# Mutating an antibody Fv against a DUF2384 domain-containing protein

The target was a DUF2384 domain-containing protein from Spirosomataceae: MQKSHSLSEVHAKGIEVFENQEDFEVWLHAKIPALLNQKPLDLVDSEMGRKQVLNILNAILHGIHT

The starting Fv, numbered sequentially along each chain, was: VH: QVQLQESGPGLVKPSETLSLTCTVSGGSNPKDIDVYGWIRQPPGKGLEWIGSIALPNLTRYNPSLKSRVTISVDTSKNQFSLKMNSMTAADTAVYYCARNDLKVPDDPDETASAQVQYWGQGTLVTVSS VL: QSALTQPPSVSGAPGQRVAISCTGSSANIGAGKDVHWYQQLPRTAPKLLIYGNSNRPSGVPDRFSGSQSGTSASLVITGLQPEDEADYFCQSVDSSLKAAVFGTGTKVTVL

Folding the sequences together gives this model.
């Protein structure tokens, strides 16, 4: 696997999506159905978990204007 | 089968607050992100996006309305709501609740689509003294 | 000033082809934002007709097609039927307004 994702990249994308730290932290601690009801906070300790969280954040960033 | 149903008062006095609820029934794909929204249509006119909500705390509002709009969700009741302050005659419209099942791409370079896949039947809100 | 402009009306006889333009700008369609189309039959809610510029949801006849080029999009109806008489709206996202935007709407009349 060629690309890795850091925890700081996850936090930067989260701030871009939520536009403030407090709302992003609420999301980090919530059980998310698209993550099989896991908390994003519990997933970001692994490379695969960081990629899953980033994919969701990117989708939300571009899809929320519905 | 996803179904959306608006409920709330059909008549609001000028300067008062509109409060609408949308009840959601039917399942969702657990891999998708459910995005809920409100859209309105003044009689005989076009469509205006009011705002959307994904997850308990992510909202986006039409900037032209942002100062007086709040959208919230109650997942325990499968409901989401709209509050709109300071109603005027210009706010008379059919109000639709809406949903899009946002697909999460496997490729981070692919963009998710912002379509409106499901619409409620709409509820007319008249602002009159 | 609407971000997406459509002709107010178009008409055609049964069996004919009509096209509805959706004219945007570099802030929306020209920025690569997808165009979606909705059909609104009289006194009903809108219904998704075309998404992602050219894709038809299940149940939408293939006589409806969409396309995008530059800062504009087009909905084409071939083989026009009486039941196609409705209002049609395009929709996209505008990066300057930071909002979903709908076109001004086009009434299709079947002669």

All structures and outcomes below were computed with a structural model, and none was verified by measurement.

## Contacts around target residues 59–66

For heavy Thr111Val with light Ala99Gly, the predicted binding verdict was unfavorable. Heavy Val111, in CDR-H3, lay against target His62 as threonine had, while light Gly99, in CDR-L3, only brushed target Ile64 and His65. Although heavy Arg60 gained contact with target His65, heavy Trp49 and light Ala100 lost theirs, which may have contributed.

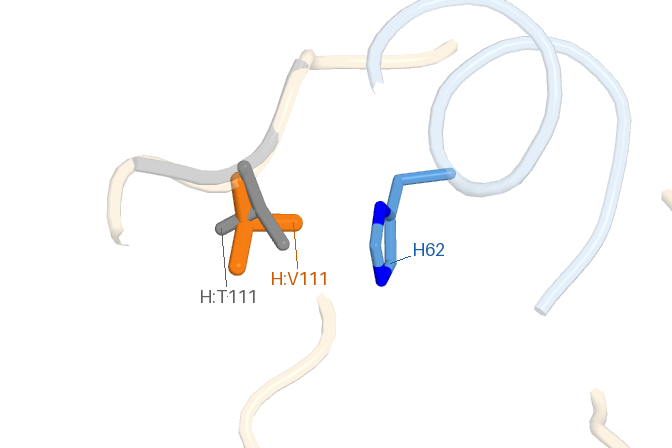
Heavy Thr111Val beside target His62, with the old side chain gray, the new one orange and the target blue. Throughout, dashed lines are the polar contacts of just the one model drawn; some don't hold up in repeat predictions, and the text doesn't count them.

Relative to the running best, still the starting design, heavy Val35Asp with heavy Leu102Val was predicted to bind far worse. In CDR-H1, valine's packing against target Ile64 and Thr66 gave way to a hydrogen bond from aspartate to target His65. The shorter heavy Val102 kept target Ala59 but no longer reached Gly63. Placing a charge beside a hydrophobic residue and shrinking a packing side chain could both have been costly.

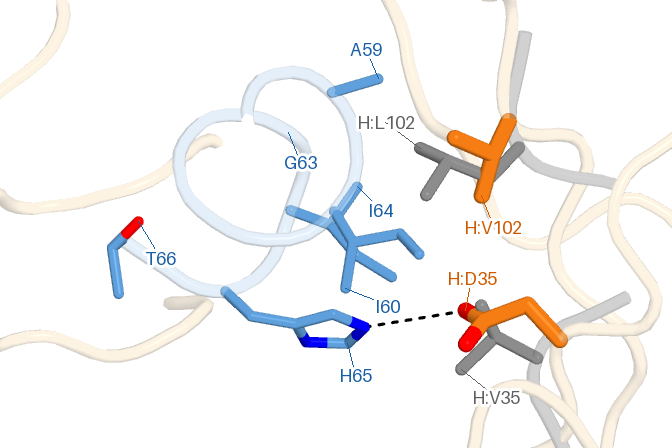
Heavy Leu102Val and Val35Asp with target Ala59, Ile60 and Gly63 through Thr66.

In comparison to the running best, the mutant carrying heavy Ala112Ser and light Lys98Arg showed essentially no change in predicted affinity. Serine gave up alanine's contact with target Ala59 and merely grazed His62 and Gly63. Light Arg98 formed a salt bridge with target Glu19, where lysine had only skimmed His65. These changes may have offset each other, or both mattered little.

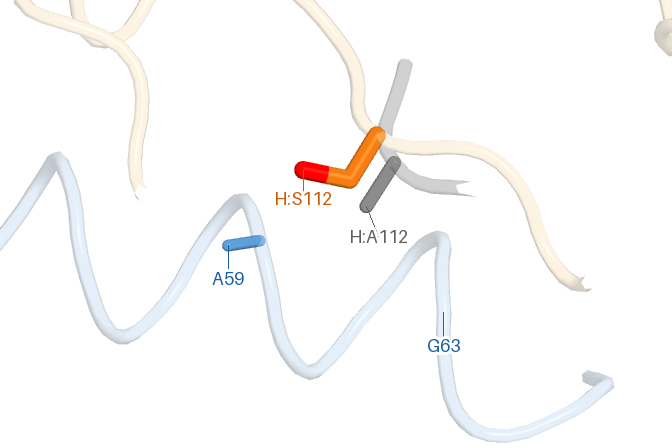
Heavy Ala112Ser near target Ala59 and Gly63.

Predicted binding by the heavy Asp107Ser and Ala112Asn mutant surpassed that of the running best, which it replaced. Heavy residue 107 made no lasting target contact in either form, and asparagine sat more loosely against target Ala59 than alanine had. New hydrogen bonds appeared elsewhere: heavy Ser52 and the heavy Gln115 backbone reached target His65, and heavy Asn100 reached the target Gly63 backbone. The benefit may therefore have come from reseating CDR-H3, although neither mutation could be credited alone.

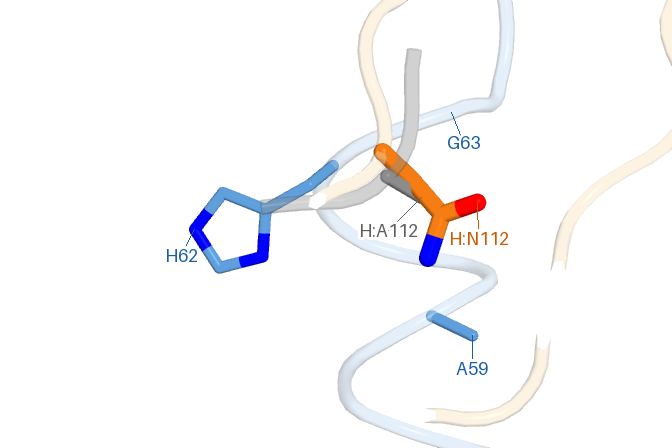
Heavy Ala112Asn near target Ala59, His62 and Gly63.

## The target's isoleucines and Glu19

Next to the running best, the heavy Ile33Met and light Val93Gly mutant was predicted to bind worse. Methionine preserved the CDR-H1 contacts with target Ile56 and Ile60, though with a more flexible side chain. Glycine removed most of the light chain valine's contact with target Thr66. Heavy Ser52 also lost its bond to target His65, and heavy Arg60 switched its bond from Thr66 to His65, suggesting a disturbed hold on the target's tail.

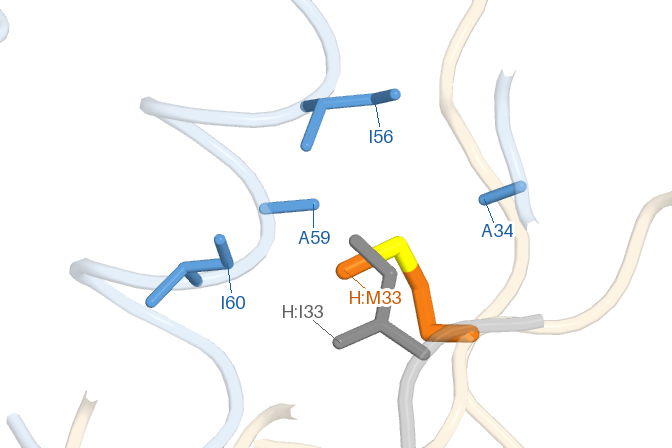
Heavy Ile33Met among target Ala34, Ile56, Ala59 and Ile60.

What heavy Asp109Glu and light Lys98Arg did to predicted binding was leave it about as it was. Neither acidic side chain at heavy position 109 engaged the target consistently. Light Arg98 again paired with target Glu19, while heavy Val104 lost contact with target Asn55. The extra salt bridge brought no net benefit, perhaps because water competes well for such charges.

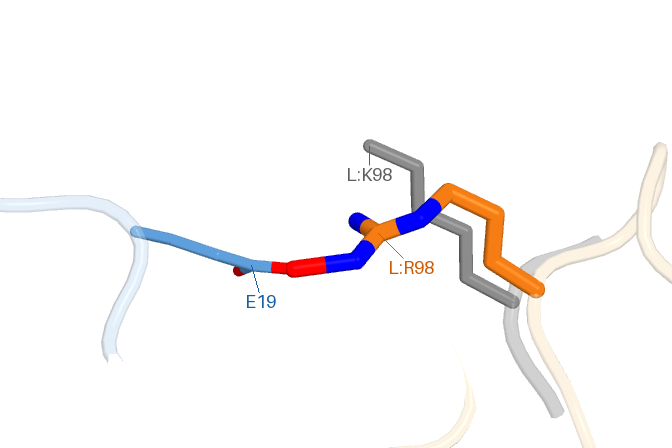
Light Lys98Arg and target Glu19.

For heavy Arg60Lys with heavy Glu110Ser, the computed verdict was neutral. Lysine retained arginine's CDR-H2 interactions with the target Val17 backbone, Glu19 and Ile64, but not Thr66, so either long cation seemed adequate. Serine settled against target Asn58 and His62, where glutamate had made no stable contact. This may have offset lost hydrogen bonds from heavy Ser52 and Asn100.

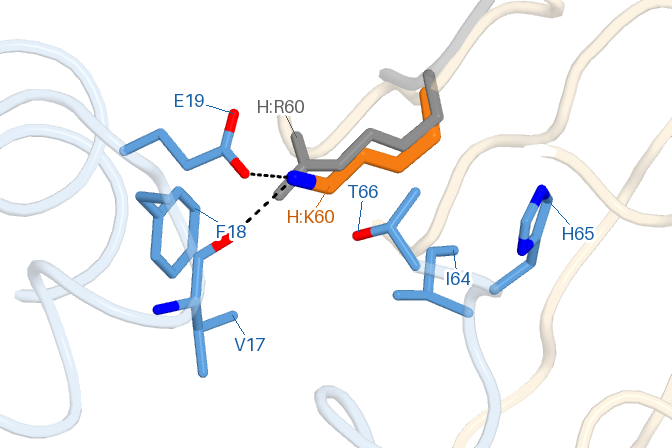
Heavy Arg60Lys with target Val17 through Glu19 and Ile64 through Thr66.

## The surroundings of target His65

Relative to the running best, heavy Ala114Trp with light Ala99Thr was predicted to bind worse. Heavy Ala114 had rested against target His65, whereas tryptophan lay on Gly63 instead. Light Thr99 lost alanine's faint contacts with the target's tail. Hydrogen bonds from heavy Ser52 to target His65 and heavy Arg60 to target Thr66 also disappeared, as might happen if added bulk displaced the tail.

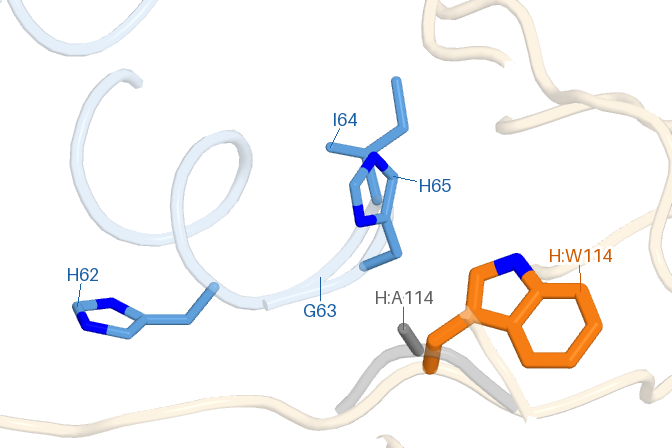
Heavy Ala114Trp beside target His62 through His65.

In comparison to the running best, the mutant carrying heavy Ala114Val and Gln115Tyr showed a loss of predicted affinity. Valine left target His65 and only grazed His62 and Gly63. Tyrosine lost glutamine's backbone hydrogen bond to target His65, and heavy Trp49 and Ser52 let go of that histidine too. Both enlargements of heavy residue 114 thus hinted at limited room, although each came with another mutation.

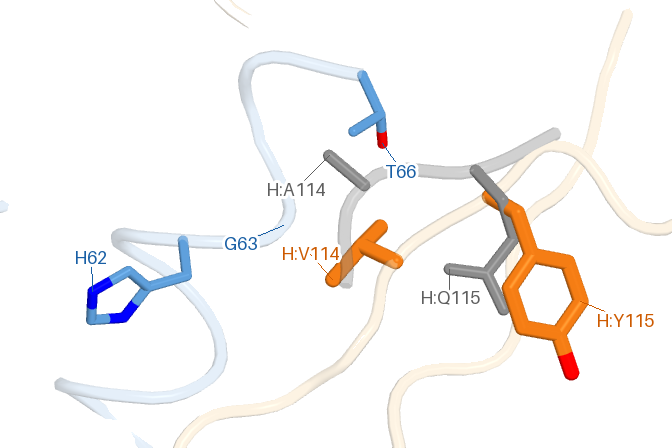
Heavy Ala114Val and Gln115Tyr near target His62, Gly63 and Thr66, with the old binder laid onto the new pose.

Predicted binding by the heavy Ser52Tyr and Val116Ser mutant trailed that of the running best. Tyrosine replaced serine's hydrogen bond to target His65 with packing against Ile64 and His65, while heavy Ser116 lost valine's slight contact with that histidine. The binder shifted, gaining light chain contacts with target His65 but losing hydrogen bonds to Gly63 and Thr66. The ring may have been too large for the original arrangement.

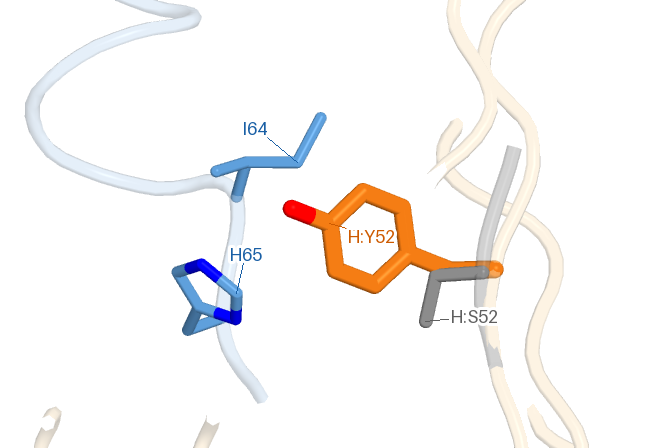
Heavy Ser52Tyr against target Ile64 and His65.

## CDR-H3 along the target's last helix, and the interface edges

Next to the running best, the heavy Pro56Ser and Asn112Pro mutant was predicted to bind about equally well. Serine abandoned the CDR-H2 proline's contact with target Trp27, while heavy Pro112 sat more closely on target Ala59 than asparagine had. The pose moved, and heavy Ser52 exchanged its bond to target His65 for bonds to the Ile64 and Thr66 backbone. Asparagine therefore seemed replaceable at heavy position 112.

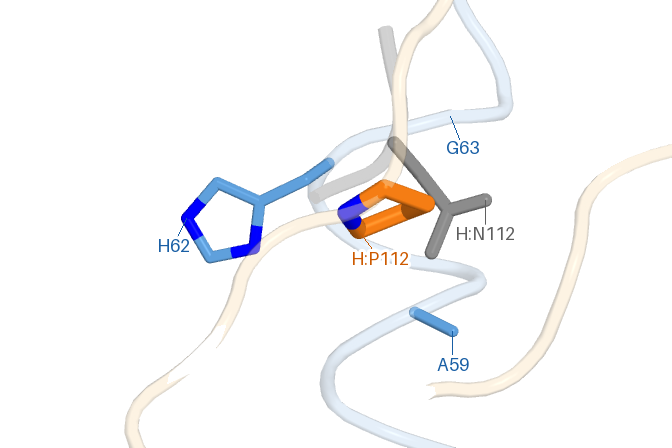
Heavy Asn112Pro near target Ala59, His62 and Gly63.

What heavy Lys103Phe and Ser113Gln did to modelled binding was leave it roughly unchanged. Phenylalanine, like lysine, only skimmed target Ala59, and glutamine brushed target Gly63, where serine had brushed both His62 and Gly63. Larger side chains found little to hold at these marginal positions, which plausibly explained the tolerance.

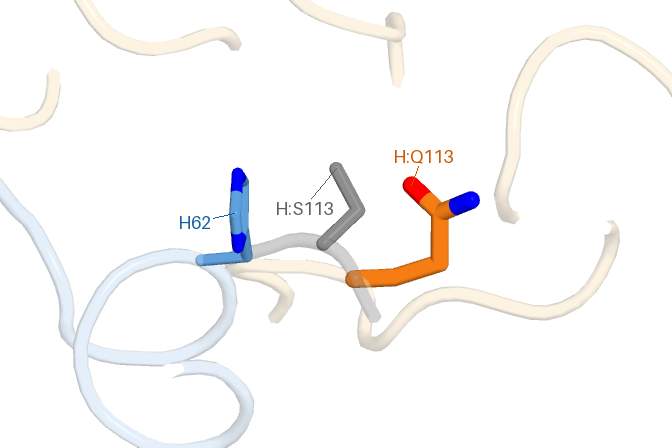
Heavy Ser113Gln near target His62.

For heavy Arg60Lys with heavy Pro105Gly, the predicted verdict was favorable, and this mutant became the running best. Lysine kept arginine's contacts except the hydrogen bond to target Thr66, and glycine kept proline's backbone bond to target Asn55. New backbone hydrogen bonds joined heavy Asp106 to target Lys51 and heavy Pro108 to target Asn58. Because heavy Arg60Lys had appeared in a neutral mutant, glycine was the likelier contributor, perhaps by freeing the loop to follow the helix, but it was never tested alone.

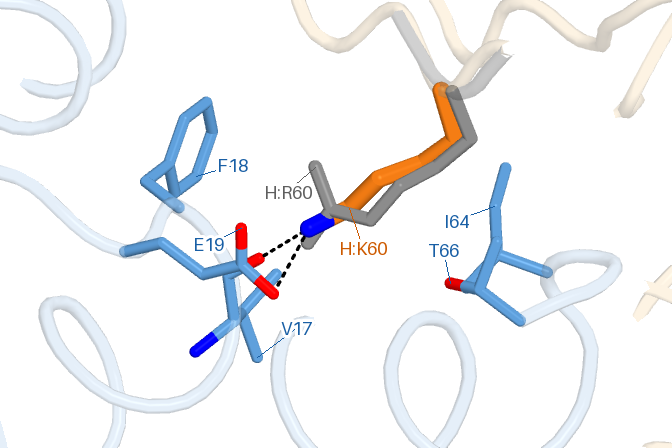
Heavy Arg60Lys with target Val17 through Glu19, Ile64 and Thr66.

Relative to the new running best, heavy Glu110Ser with light Lys98Arg was expected to bind about the same. Serine grazed target Asn58 just as glutamate had. Arginine, like lysine, only brushed target Thr66 and this time formed no salt bridge. Unchanged, peripheral contacts were consistent with the outcome.

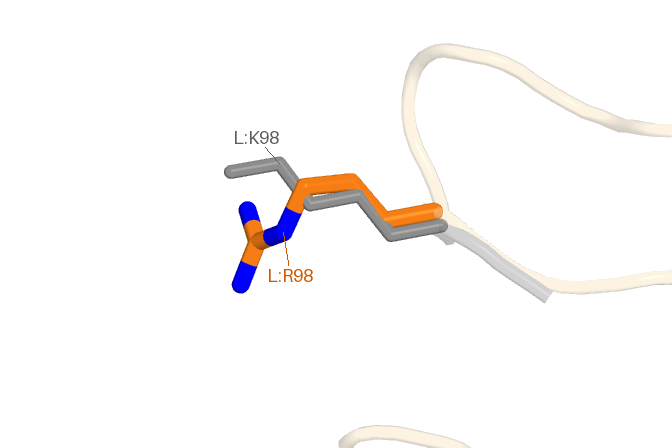
Light Lys98Arg, with no target residue close enough to be drawn.

In comparison to the running best, the mutant carrying heavy Lys31Gly and Glu110Ser showed a loss of predicted affinity. Heavy residue 31 remained in slight contact with target Ala34, and serine gained a backbone hydrogen bond to target Asn58, so the local contacts did not explain the result. Farther away, heavy Trp49 and Lys60 left target Thr66, and heavy Ser52 traded target His65 for neighboring backbone bonds. Since heavy Glu110Ser had been tolerated before, a loosening of CDR-H1 by glycine was a possible cause.

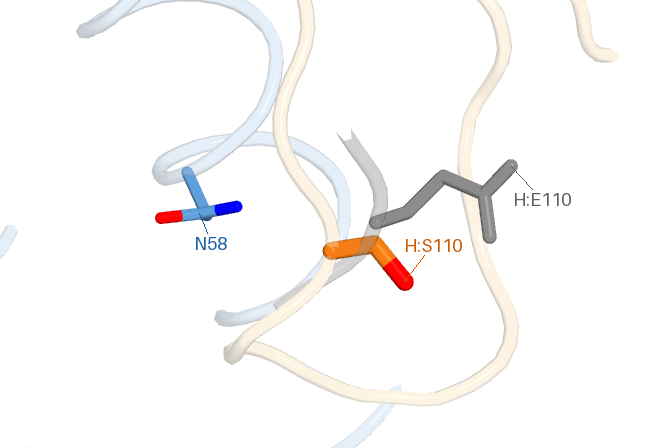
Heavy Glu110Ser beside target Asn58.

## The interface as a whole

The best design overall carried heavy Arg60Lys, Pro105Gly, Asp107Ser and Ala112Asn. It was predicted to bind better than the starting design, with moderate confidence in the modelled interface.

Its sequence was: VH: QVQLQESGPGLVKPSETLSLTCTVSGGSNPKDIDVYGWIRQPPGKGLEWIGSIALPNLTKYNPSLKSRVTISVDTSKNQFSLKMNSMTAADTAVYYCARNDLKVGDSPDETNSAQVQYWGQGTLVTVSS VL: QSALTQPPSVSGAPGQRVAISCTGSSANIGAGKDVHWYQQLPRTAPKLLIYGNSNRPSGVPDRFSGSQSGTSASLVITGLQPEDEADYFCQSVDSSLKAAVFGTGTKVTVL

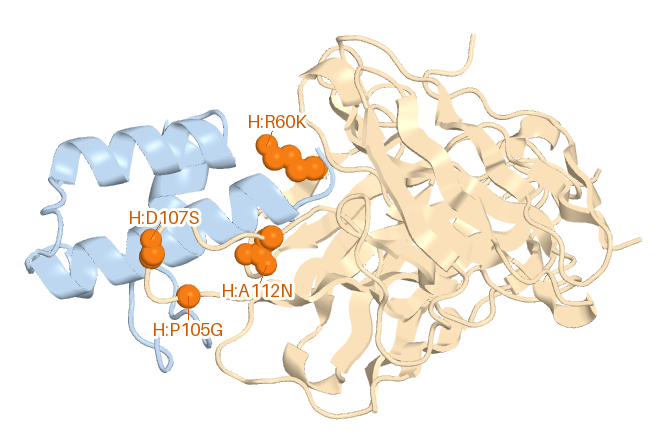
The final complex, with the target pale blue, the binder pale orange and the side chains that differ from the start as orange spheres.

The predictions favored a close hold on the target's tail, Ile64 through Thr66. Heavy Val35, Trp49 and Ala114 and light Val93 and Ala100 supplied nonpolar packing, while the small, polar heavy Ser52 and the heavy Gln115 backbone hydrogen-bonded to target His65. Along the preceding helix, they favored aliphatic side chains at heavy positions 33, 102 and 104, heavy Asn100 against the target Gly63 backbone, and a CDR-H3 backbone able to reach target Lys51, Asn55 and Asn58. In CDR-H2, a long cation at heavy position 60 suited target Glu19, while heavy Pro56, Asn57 and Leu58 covered target Trp27, Val26 and Phe18, respectively.

With the caveat that mutations were always tested in pairs, the predictions argued against bulk at heavy positions 52 and 114, and against glycine at heavy 31 or light 93 and 99. An extra salt bridge from light position 98 offered no evident gain. The largest predicted loss came from combining a charge at heavy position 35 with a shorter side chain at heavy 102.